Reading a nanobody's grip on an anti-anti-sigma factor

The surface this binder covers is built from helices and the loops beside them. Most of it is greasy, with small residues that let a partner come close and a few polar or charged groups that can form hydrogen bonds. It belongs to an anti-anti-sigma regulatory factor from Hahella, a member of a family that helps control transcription by engaging anti-sigma factors. The binder is a nanobody, a single antibody domain that reaches its target mainly through three loops, CDR1, CDR2 and CDR3.

The complexes described here are computed models, and whether each change helps or hurts binding was also judged by computation, not measured at the bench.

Target sequence: MSIDSQHDPEQNRLTLNGELTIYCAAEAKAPLLEHKDIDIDLSQLTELDGAGLQLLILAKRDRGARLVNASEAVNKVFSLTGLADMLE

Starting nanobody sequence: QVQLQESGGGLVQAGGSLRLSCTYSGQTFSLFSMGWFRQAPGKERETVATILLVIDKPQYADAVKGRFTISRDNAKDTVYLEMNSLKPEDTAVYYCASQDLSQPIGEFTNWGQGTQVTVSS

Predicted complex (target, then binder):
């Protein structure tokens, strides 16, 4: 499965659709890390593994991203890893 | 494949301290998380502490918060569990385990052989 990203420059928002996992992390890296201070909309993510979580952590830590509209699947991952406070 | 080796277990009096060590080797570039788990006789294995390696962020089971500390020395490829104020209910076999980036979060797939900790009153 691949991941799709859609950038809305007017809202300064990047929407991710699909599964953010080790199988698509290389494709997702550039869109997630090329913008500064962007809102990353997580409402359409259906799966998140450790590779995907690591990319989101780096986007927030290194690029100032905000992690918004987390789906139930994403909230579960952030709760399991003790990172719920990273979500907006 | 990641290989894990625990050490540091033993017999200690209640109120005492121990430090467990877990050295890791092999294909370690894909490690996401490591943790300590324990299993007392007749009980299910339970999580004690985990550490998220990208930011060295620990998590603890409620029963050990404030008494146990998980930490990592990346130069020595070692994760530690510092156990203080030990109680008889901490008696168990303690296991080190790791989770790779490719596994669902919360699934620890590589396990050590375990080290016995016995806390006497």
């Amino acid at each position: 499965m691949s991941i799709d990203s859609q950038h809305d420059p007017e809202q300064n928002r990047l929407t991710l659709n699909g599964e953010l996992t080790i199988y698509c992390a290389a494709e997702a890296k550039a869109p997630l890390l090329e913008h500064k201070d962007i809102d990353i909309d997580l409402s359409q993510l259906t799966e998140l593994d450790g590779a995907g979580l690591q990319l989101l952590i780096l986007a927030k830590r290194d690029r100032g991203a905000r992690l918004v509209n987390a789906s139930e699947a994403v909230n579960k991952v952030f709760s399991l890893t003790g990172l719920a406070d990273m979500l907006e | 494949q990641v290989q894990l080796q625990e050490s540091g277990g033993g017999l200690v009096q209640a109120g005492g301290s121990l430090r467990l060590s877990c050295t890791y080797s092999g294909q370690t570039f894909s490690l996401f998380s490591m943790g300590w788990f324990r299993q007392a006789p007749g009980k299910e294995r339970e999580t004690v502490a985990t550490i998220l390696l990208v930011i060295d962020k620990p998590q603890y089971a409620d029963a050990v918060k404030g008494r146990f500390t998980i930490s990592r020395d990346n130069a020595k490829d070692t994760v530690y569990l510092e156990m203080n104020s030990l109680k008889p209910e901490d008696t168990a076999v303690y296991y080190c385990a790791s989770q790779d980036l490719s596994q669902p979060i919360g699934e620890f797939t590589n396990w050590g052989q375990g080290t016995q900790v016995t806390v006497s009153s």

Residues are numbered sequentially along each chain as shown, so the nanobody numbers don't follow an antibody scheme.

In the starting model, the binder's F32 in CDR1 packs against G50 and L53 of the target. From CDR2, L52 packs on L83, V54 on Q54, and K57 on L83, while the side chains of K57 and Q59 hydrogen-bond to the target's backbone around L80 and G82. From CDR3, L101 sits against G50 and Q54, S102 meets I22, and I105 packs among D49, G50, V77 and T81. This design is the first current lead.

1. Q: Trial 1 makes K57D + L101I, one change in CDR2 and one in CDR3. Does the pair improve the nanobody?

A: No, it ranks worse, and the lead stays as it was. K57 had packed on L83 and hydrogen-bonded to the backbone of G82, while L101 packed on G50 and Q54 and paired backbone to backbone with A51. With both changes, the model finds no placement it can trust. One likely factor is that aspartate is shorter than lysine and carries the opposite charge, so it is poorly suited to replace that reach to G82.

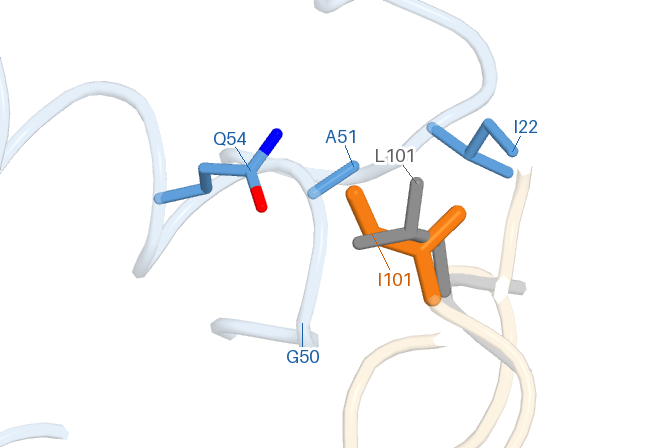
Close-up of L101I, with the variant laid onto the earlier design's pose: old side chain gray, new one orange, and target residues I22, G50, A51 and Q54 blue. Each close-up shows one of several predicted models, with close polar atoms joined by dashes; the description keeps to bonds found in a majority of the models.

2. Q: Trial 2 combines F32L in CDR1 with I105K in CDR3. How does the complex respond?

A: The pair is predicted to destabilize it, so neither change is kept. F32 had packed on G50 and L53, and I105 on D49, G50, V77 and T81. Neither new residue has a reliably modelled position. Lysine's charge probably fits badly where isoleucine had rested against V77, though the trial can't separate that from the loss of the aromatic ring at 32.

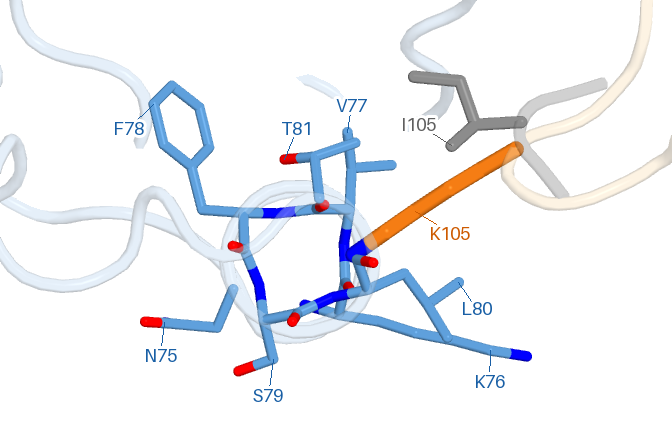
Close-up of I105K, with the variant laid onto the earlier design's pose, near target residues N75, K76, V77, F78, S79, L80 and T81.

3. Q: Trial 3 swaps two CDR2 residues, V54D + K57Q. What happens to the ranking?

A: It ranks better, and both changes carry forward into a new current lead. The nanobody shifts on the target. Q57 now packs on I57 and L83 and hydrogen-bonds to R61, while D54 makes only light contact with Q54. The binder's I55 gains packing on Q54, I57 and L58. In exchange, F32 loses L53, L52 loses its packing on L83, and Q59 loses its bond to the backbone of L80. The new contacts around I55 and Q57 may outweigh those losses, but credit can't be divided between the two changes.

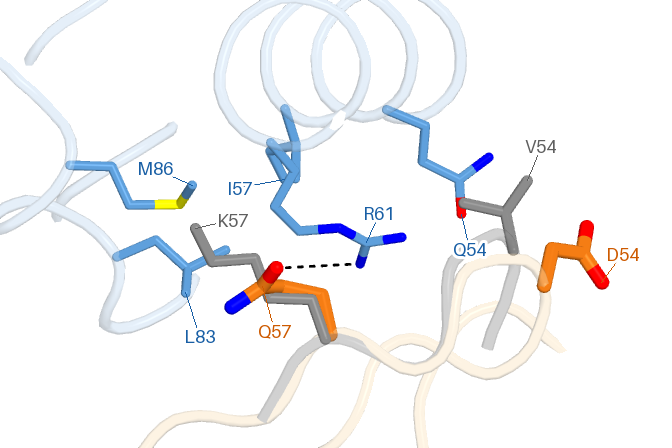
Close-up of V54D and K57Q, with the old binder laid onto the new pose, near target residues Q54, I57, R61, L83 and M86.

4. Q: Trial 4 tests F32Y in CDR1 together with L52R in CDR2. Is the result superior to the current lead?

A: It is far inferior by the score, and the lead is unchanged. In that lead, F32 packs on G50 and Q54, while L52 lightly touches L53, Q54, I57 and L83. The model can't place either replacement with confidence. Arginine brings a positive charge to a largely greasy neighborhood, a plausible cost, but the share owed to tyrosine is unknown.

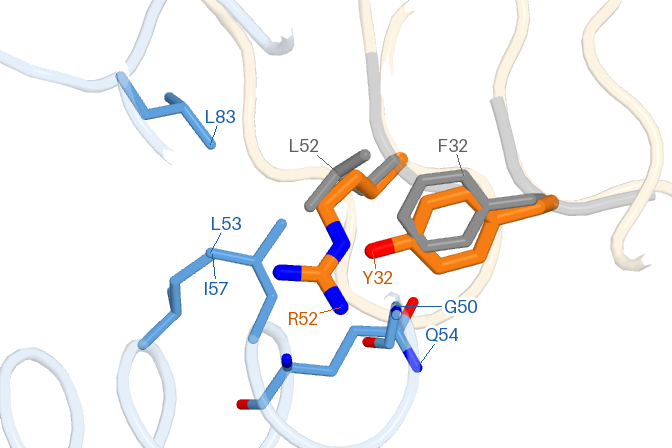
Close-up of F32Y and L52R, with the variant laid onto the earlier design's pose, near target residues G50, L53, Q54, I57 and L83.

5. Q: Trial 5 turns to two more CDR2 positions with I55D + Q59T. Helpful, harmless or harmful?

A: Strongly harmful, according to the prediction, so both are dropped. I55 had packed on Q54, I57 and L58, with its backbone hydrogen-bonded to R61, and Q59 had packed on G82 and L83. Those contacts can't be confirmed in the variant, whose pose is uncertain. A charged aspartate is likely a poor substitute for isoleucine beside I57 and L58. Threonine, shorter than glutamine, may add to the problem.

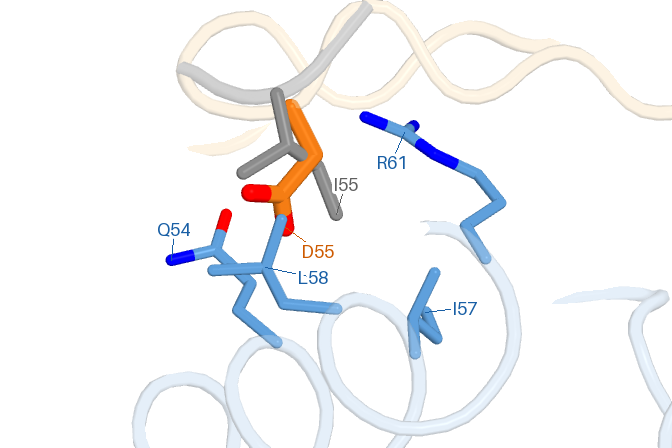
Close-up of I55D, with the variant laid onto the earlier design's pose, near target residues Q54, I57, L58 and R61.

6. Q: Trial 6 makes two side chains smaller, F32L in CDR1 and I105A in CDR3. Does the complex tolerate it?

A: It ranks far worse, leaving the lead in place. The phenylalanine had packed on G50 and Q54, and the isoleucine on D49 and V77. No dependable pose emerges for leucine or alanine. Both replacements are nonpolar, so the loss of bulk is a reasonable suspect, with the two positions contributing in unknown proportion.

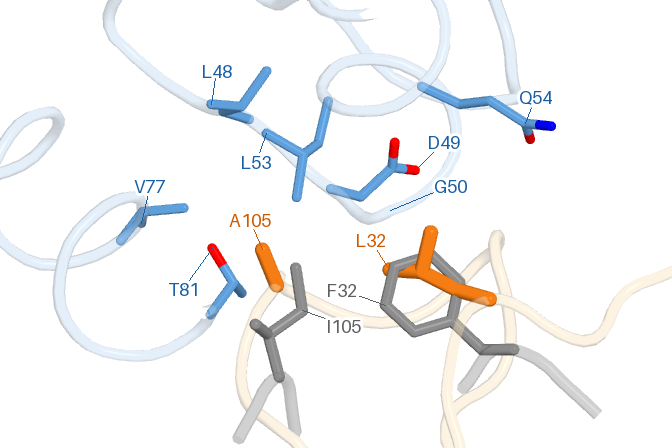
Close-up of F32L and I105A near target residues L48, D49, G50, L53, Q54, V77 and T81.

7. Q: Trial 7 alters neighbors in CDR2, D56E + Q57I. What is the predicted effect?

A: The complex is predicted to be greatly destabilized, and the lead keeps D56 and Q57. D56 had only grazed R61, whereas Q57 packed on I57 and L83 and hydrogen-bonded to R61. The variant's arrangement is too uncertain to read. Isoleucine's side chain can't make a hydrogen bond, so losing the link to R61 may be part of the cost. The effect of D56E alone remains untested.

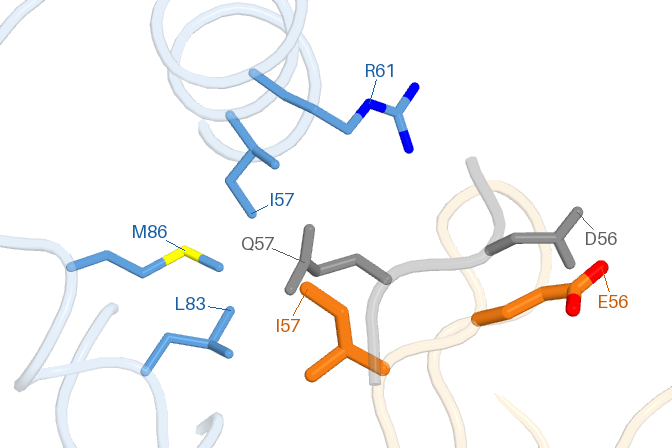
Close-up of D56E and Q57I near target residues I57, R61, L83 and M86.

8. Q: Trial 8 places T50H and D54P at two CDR2 positions. Where does this version rank?

A: Far below the current lead, which therefore stands. Before the changes, T50 made slight contact with T81, and D54 made slight contact with Q54. Afterward, neither position is modelled reliably. Such modest contacts don't explain so large a drop. Proline's rigid backbone could disturb the loop, but that is an inference, and T50H may matter too.

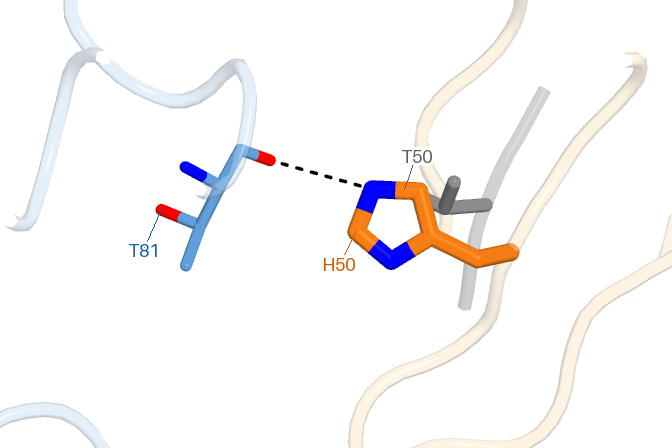
Close-up of T50H near target residue T81.

9. Q: Trial 9 introduces two hydrophilic side chains, F32Q in CDR1 and I105K in CDR3. Can the interface accept them?

A: The prediction says no, by a wide margin, and both changes are discarded. F32 had packed on G50 and Q54, and I105 on D49 and V77, but the model offers no trustworthy view of their replacements. Swapping two greasy side chains for a polar one and a charged one probably weakens packing, though which swap costs more can't be told.

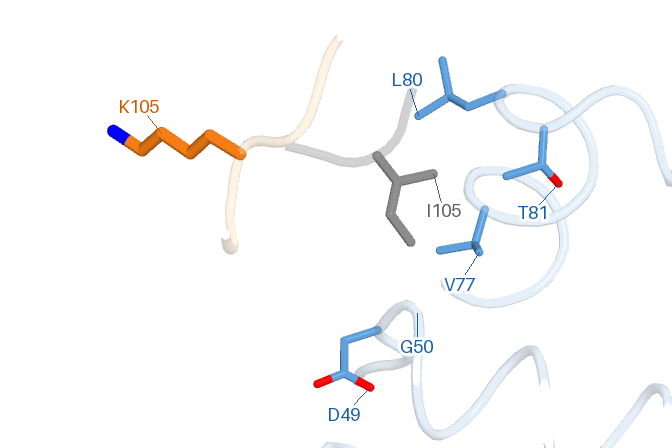
Close-up of I105K, with the variant laid onto the earlier design's pose, near target residues D49, G50, V77, L80 and T81.

10. Q: Trial 10 changes one aromatic residue for another at two places, F32W in CDR1 and F108Y in CDR3. Is anything gained?

A: Yes, the pair is predicted to stabilize the complex, and W32 and Y108 join the lead. W32 packs on G50 and L53, where F32 had packed on G50 and Q54. Position 108 has no steady target contact before or after. Elsewhere, L52 now packs on Q54, and D54 hydrogen-bonds to Q54 through both its backbone and its side chain. Tryptophan's larger aromatic surface may help, but Y108 can't be ruled out as a contributor.

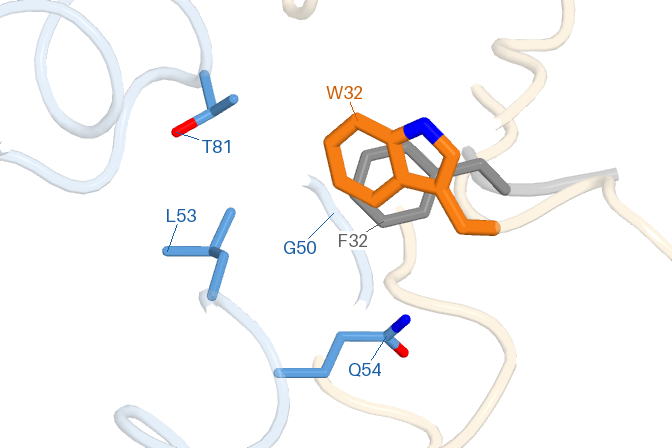
Close-up of F32W near target residues G50, L53, Q54 and T81.

11. Q: Trial 11 trims CDR2 with L53V + I55G. Does the lead survive the trimming?

A: The variant ranks far worse, so the lead continues unchanged. L53 had merely brushed Q54. I55 had done more, packing on Q54, I57 and L58 while its backbone bonded to R61. The modelled pose is no longer reliable. Glycine has no side chain to fill the space isoleucine occupied, which likely matters, while the part played by L53V is unclear.

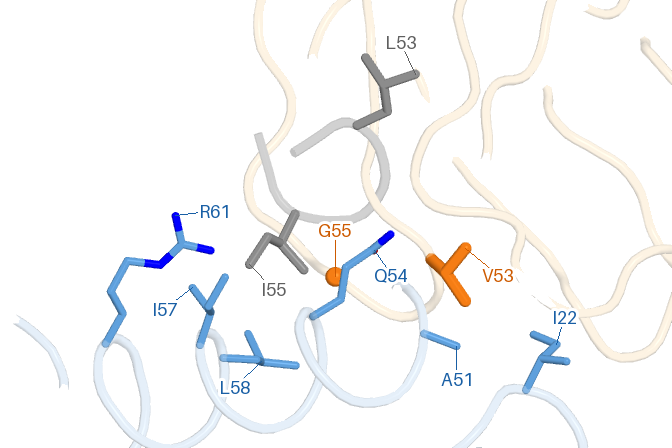
Close-up of L53V and I55G near target residues I22, A51, Q54, I57, L58 and R61.

12. Q: Trial 12 joins L52N in CDR2 to I105Y in CDR3. Better or worse?

A: Much worse by the score, and neither change is adopted. L52 had packed on Q54, and I105 on D49 and V77. Both contacts are left unresolved in the variant. Asparagine is polar and tyrosine is much bulkier than isoleucine, so either could upset the existing packing. The trial doesn't say which does.

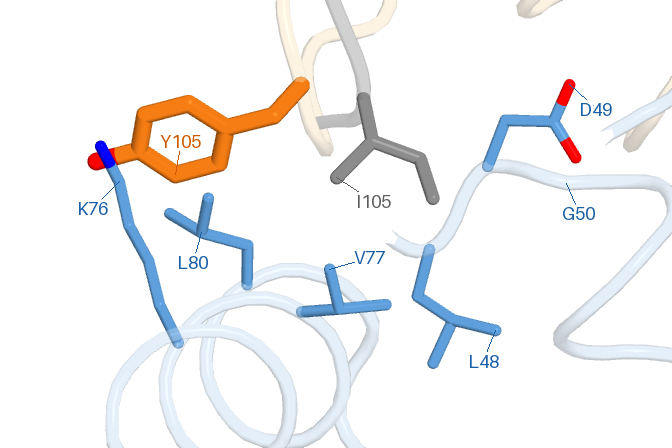
Close-up of I105Y, with the variant laid onto the earlier design's pose, near target residues L48, D49, G50, K76, V77 and L80.

13. Q: Trial 13 makes two conservative swaps, L53M in CDR2 and I105V in CDR3. Do such small edits register?

A: They do: the pair ranks better, and M53 and V105 enter the current lead. Yet the listed contacts barely change. M53 touches Q54 as lightly as L53 did, and V105 still packs on D49 and V77. Valine keeps the greasy character of isoleucine in a slightly smaller form, which fits the site, but the contacts don't reveal where the gain comes from.

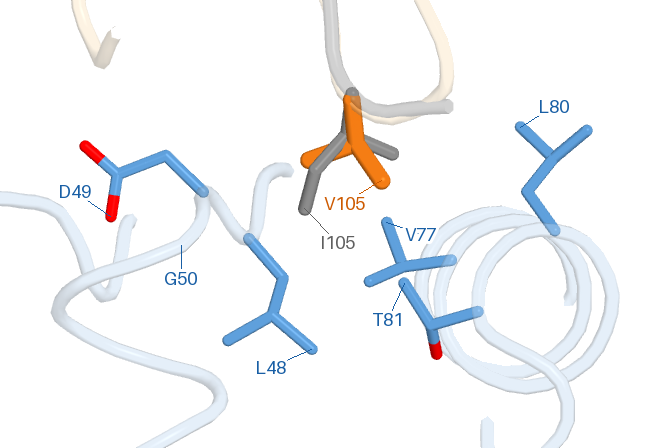
Close-up of I105V near target residues L48, D49, G50, V77, L80 and T81.

14. Q: Trial 14 returns position 32 to phenylalanine with W32F and adds D54L in CDR2. How does it compare?

A: It is predicted to be severely harmful, so W32 and D54 remain. Here the contacts can still be read. F32 packs on G50 and L53, just as W32 did. L54 keeps the packing and the backbone hydrogen bond to Q54 but loses the one made by aspartate's side chain, as expected for a nonpolar residue. That loss may contribute, though it seems small beside the size of the drop, and the smaller ring at 32 may also count.

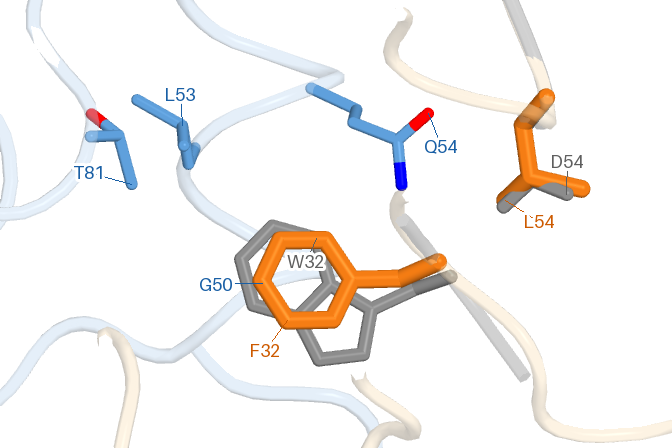
Close-up of W32F and D54L near target residues G50, L53, Q54 and T81.

15. Q: Trial 15 puts I55Y and Q59I into CDR2. Does the complex gain or lose?

A: It loses heavily in the ranking, and the lead is untouched. I55 had packed on Q54, I57 and L58, with a backbone hydrogen bond to R61, and Q59 had packed on G82 and L83. The model gives no firm placement for the new pair. Tyrosine is considerably larger than isoleucine and may not fit the same space, but Q59I could share the blame.

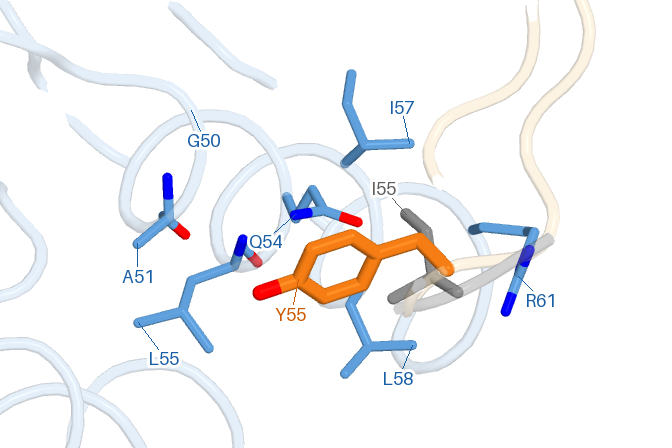
Close-up of I55Y, with the variant laid onto the earlier design's pose, near target residues G50, A51, Q54, L55, I57, L58 and R61.

16. Q: Trial 16 pairs L52I in CDR2 with V105W in CDR3. Is the combination an advance?

A: No, it ranks far worse, and the lead holds. L52 had packed on L53 and Q54, and V105 on D49 and V77. With the changes, the pose can't be trusted at either site. Tryptophan is far bulkier than valine and is probably hard to accommodate, although the subtler change in shape at 52 hasn't been tested on its own.

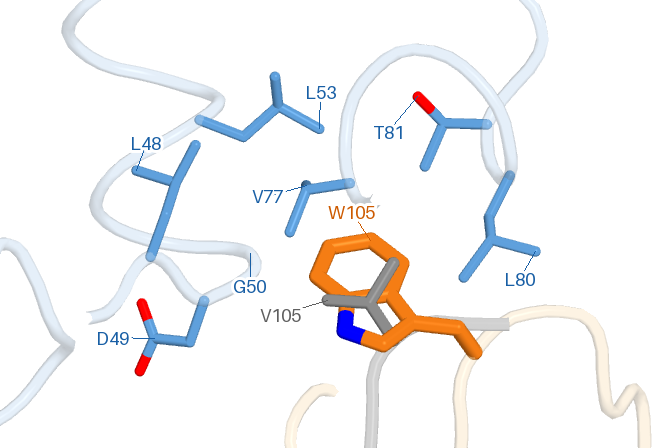
Close-up of V105W near target residues L48, D49, G50, L53, V77, L80 and T81.

With the trials complete, the overall best is the lead formed in trial 13. It carries F32W, L53M, V54D, K57Q, I105V and F108Y, and is predicted to be far superior to the starting design.

Final nanobody sequence: QVQLQESGGGLVQAGGSLRLSCTYSGQTFSLWSMGWFRQAPGKERETVATILMDIDQPQYADAVKGRFTISRDNAKDTVYLEMNSLKPEDTAVYYCASQDLSQPVGEYTNWGQGTQVTVSS

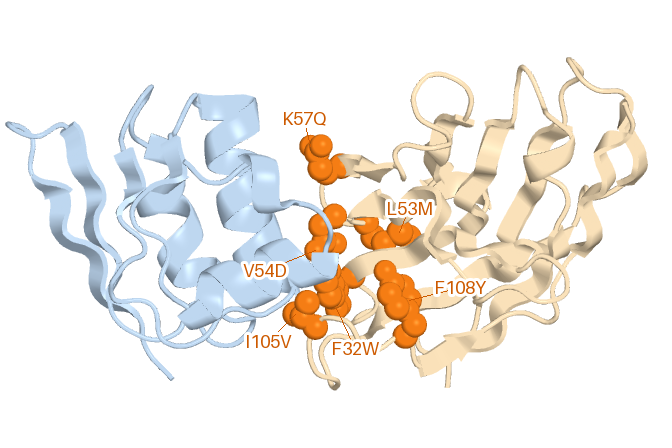
The whole final complex, with the target pale blue, the binder pale orange, and the side chains that differ from the start shown as orange spheres.

What this target wants from a binder

The predictions favor a greasy core with a few well-placed polar contacts. In CDR1, position 32 calls for a large aromatic side chain against G50 and L53. Tryptophan is in the best design, while versions with leucine, glutamine or tyrosine fell behind, always alongside a second change.

In CDR2, I55 looks central, packing on Q54, I57 and L58. Aspartate, glycine and tyrosine there all accompanied large losses, which favors a medium-sized, greasy residue. Leucine at 52 also looks worth keeping, since every variant with arginine, asparagine or isoleucine ranked far worse. Around them, D54 hydrogen-bonds to the target's Q54, and Q57 to its R61. Q59, which packs on G82 and L83, is best left alone on present evidence.

In CDR3, position 105 favors a compact, greasy side chain beside D49 and V77. Valine and isoleucine both appear in leads, whereas lysine, alanine, tyrosine and tryptophan appear only in variants that lost. L101 packs on I22, G50 and A51, and its one tested replacement did not help.

The predictions therefore advise against putting charge into the greasy contacts, hollowing them out, or overfilling the spaces at 55 and 105. Because every trial changed two residues at once, these are patterns rather than proofs, and single changes would be the natural way to test them.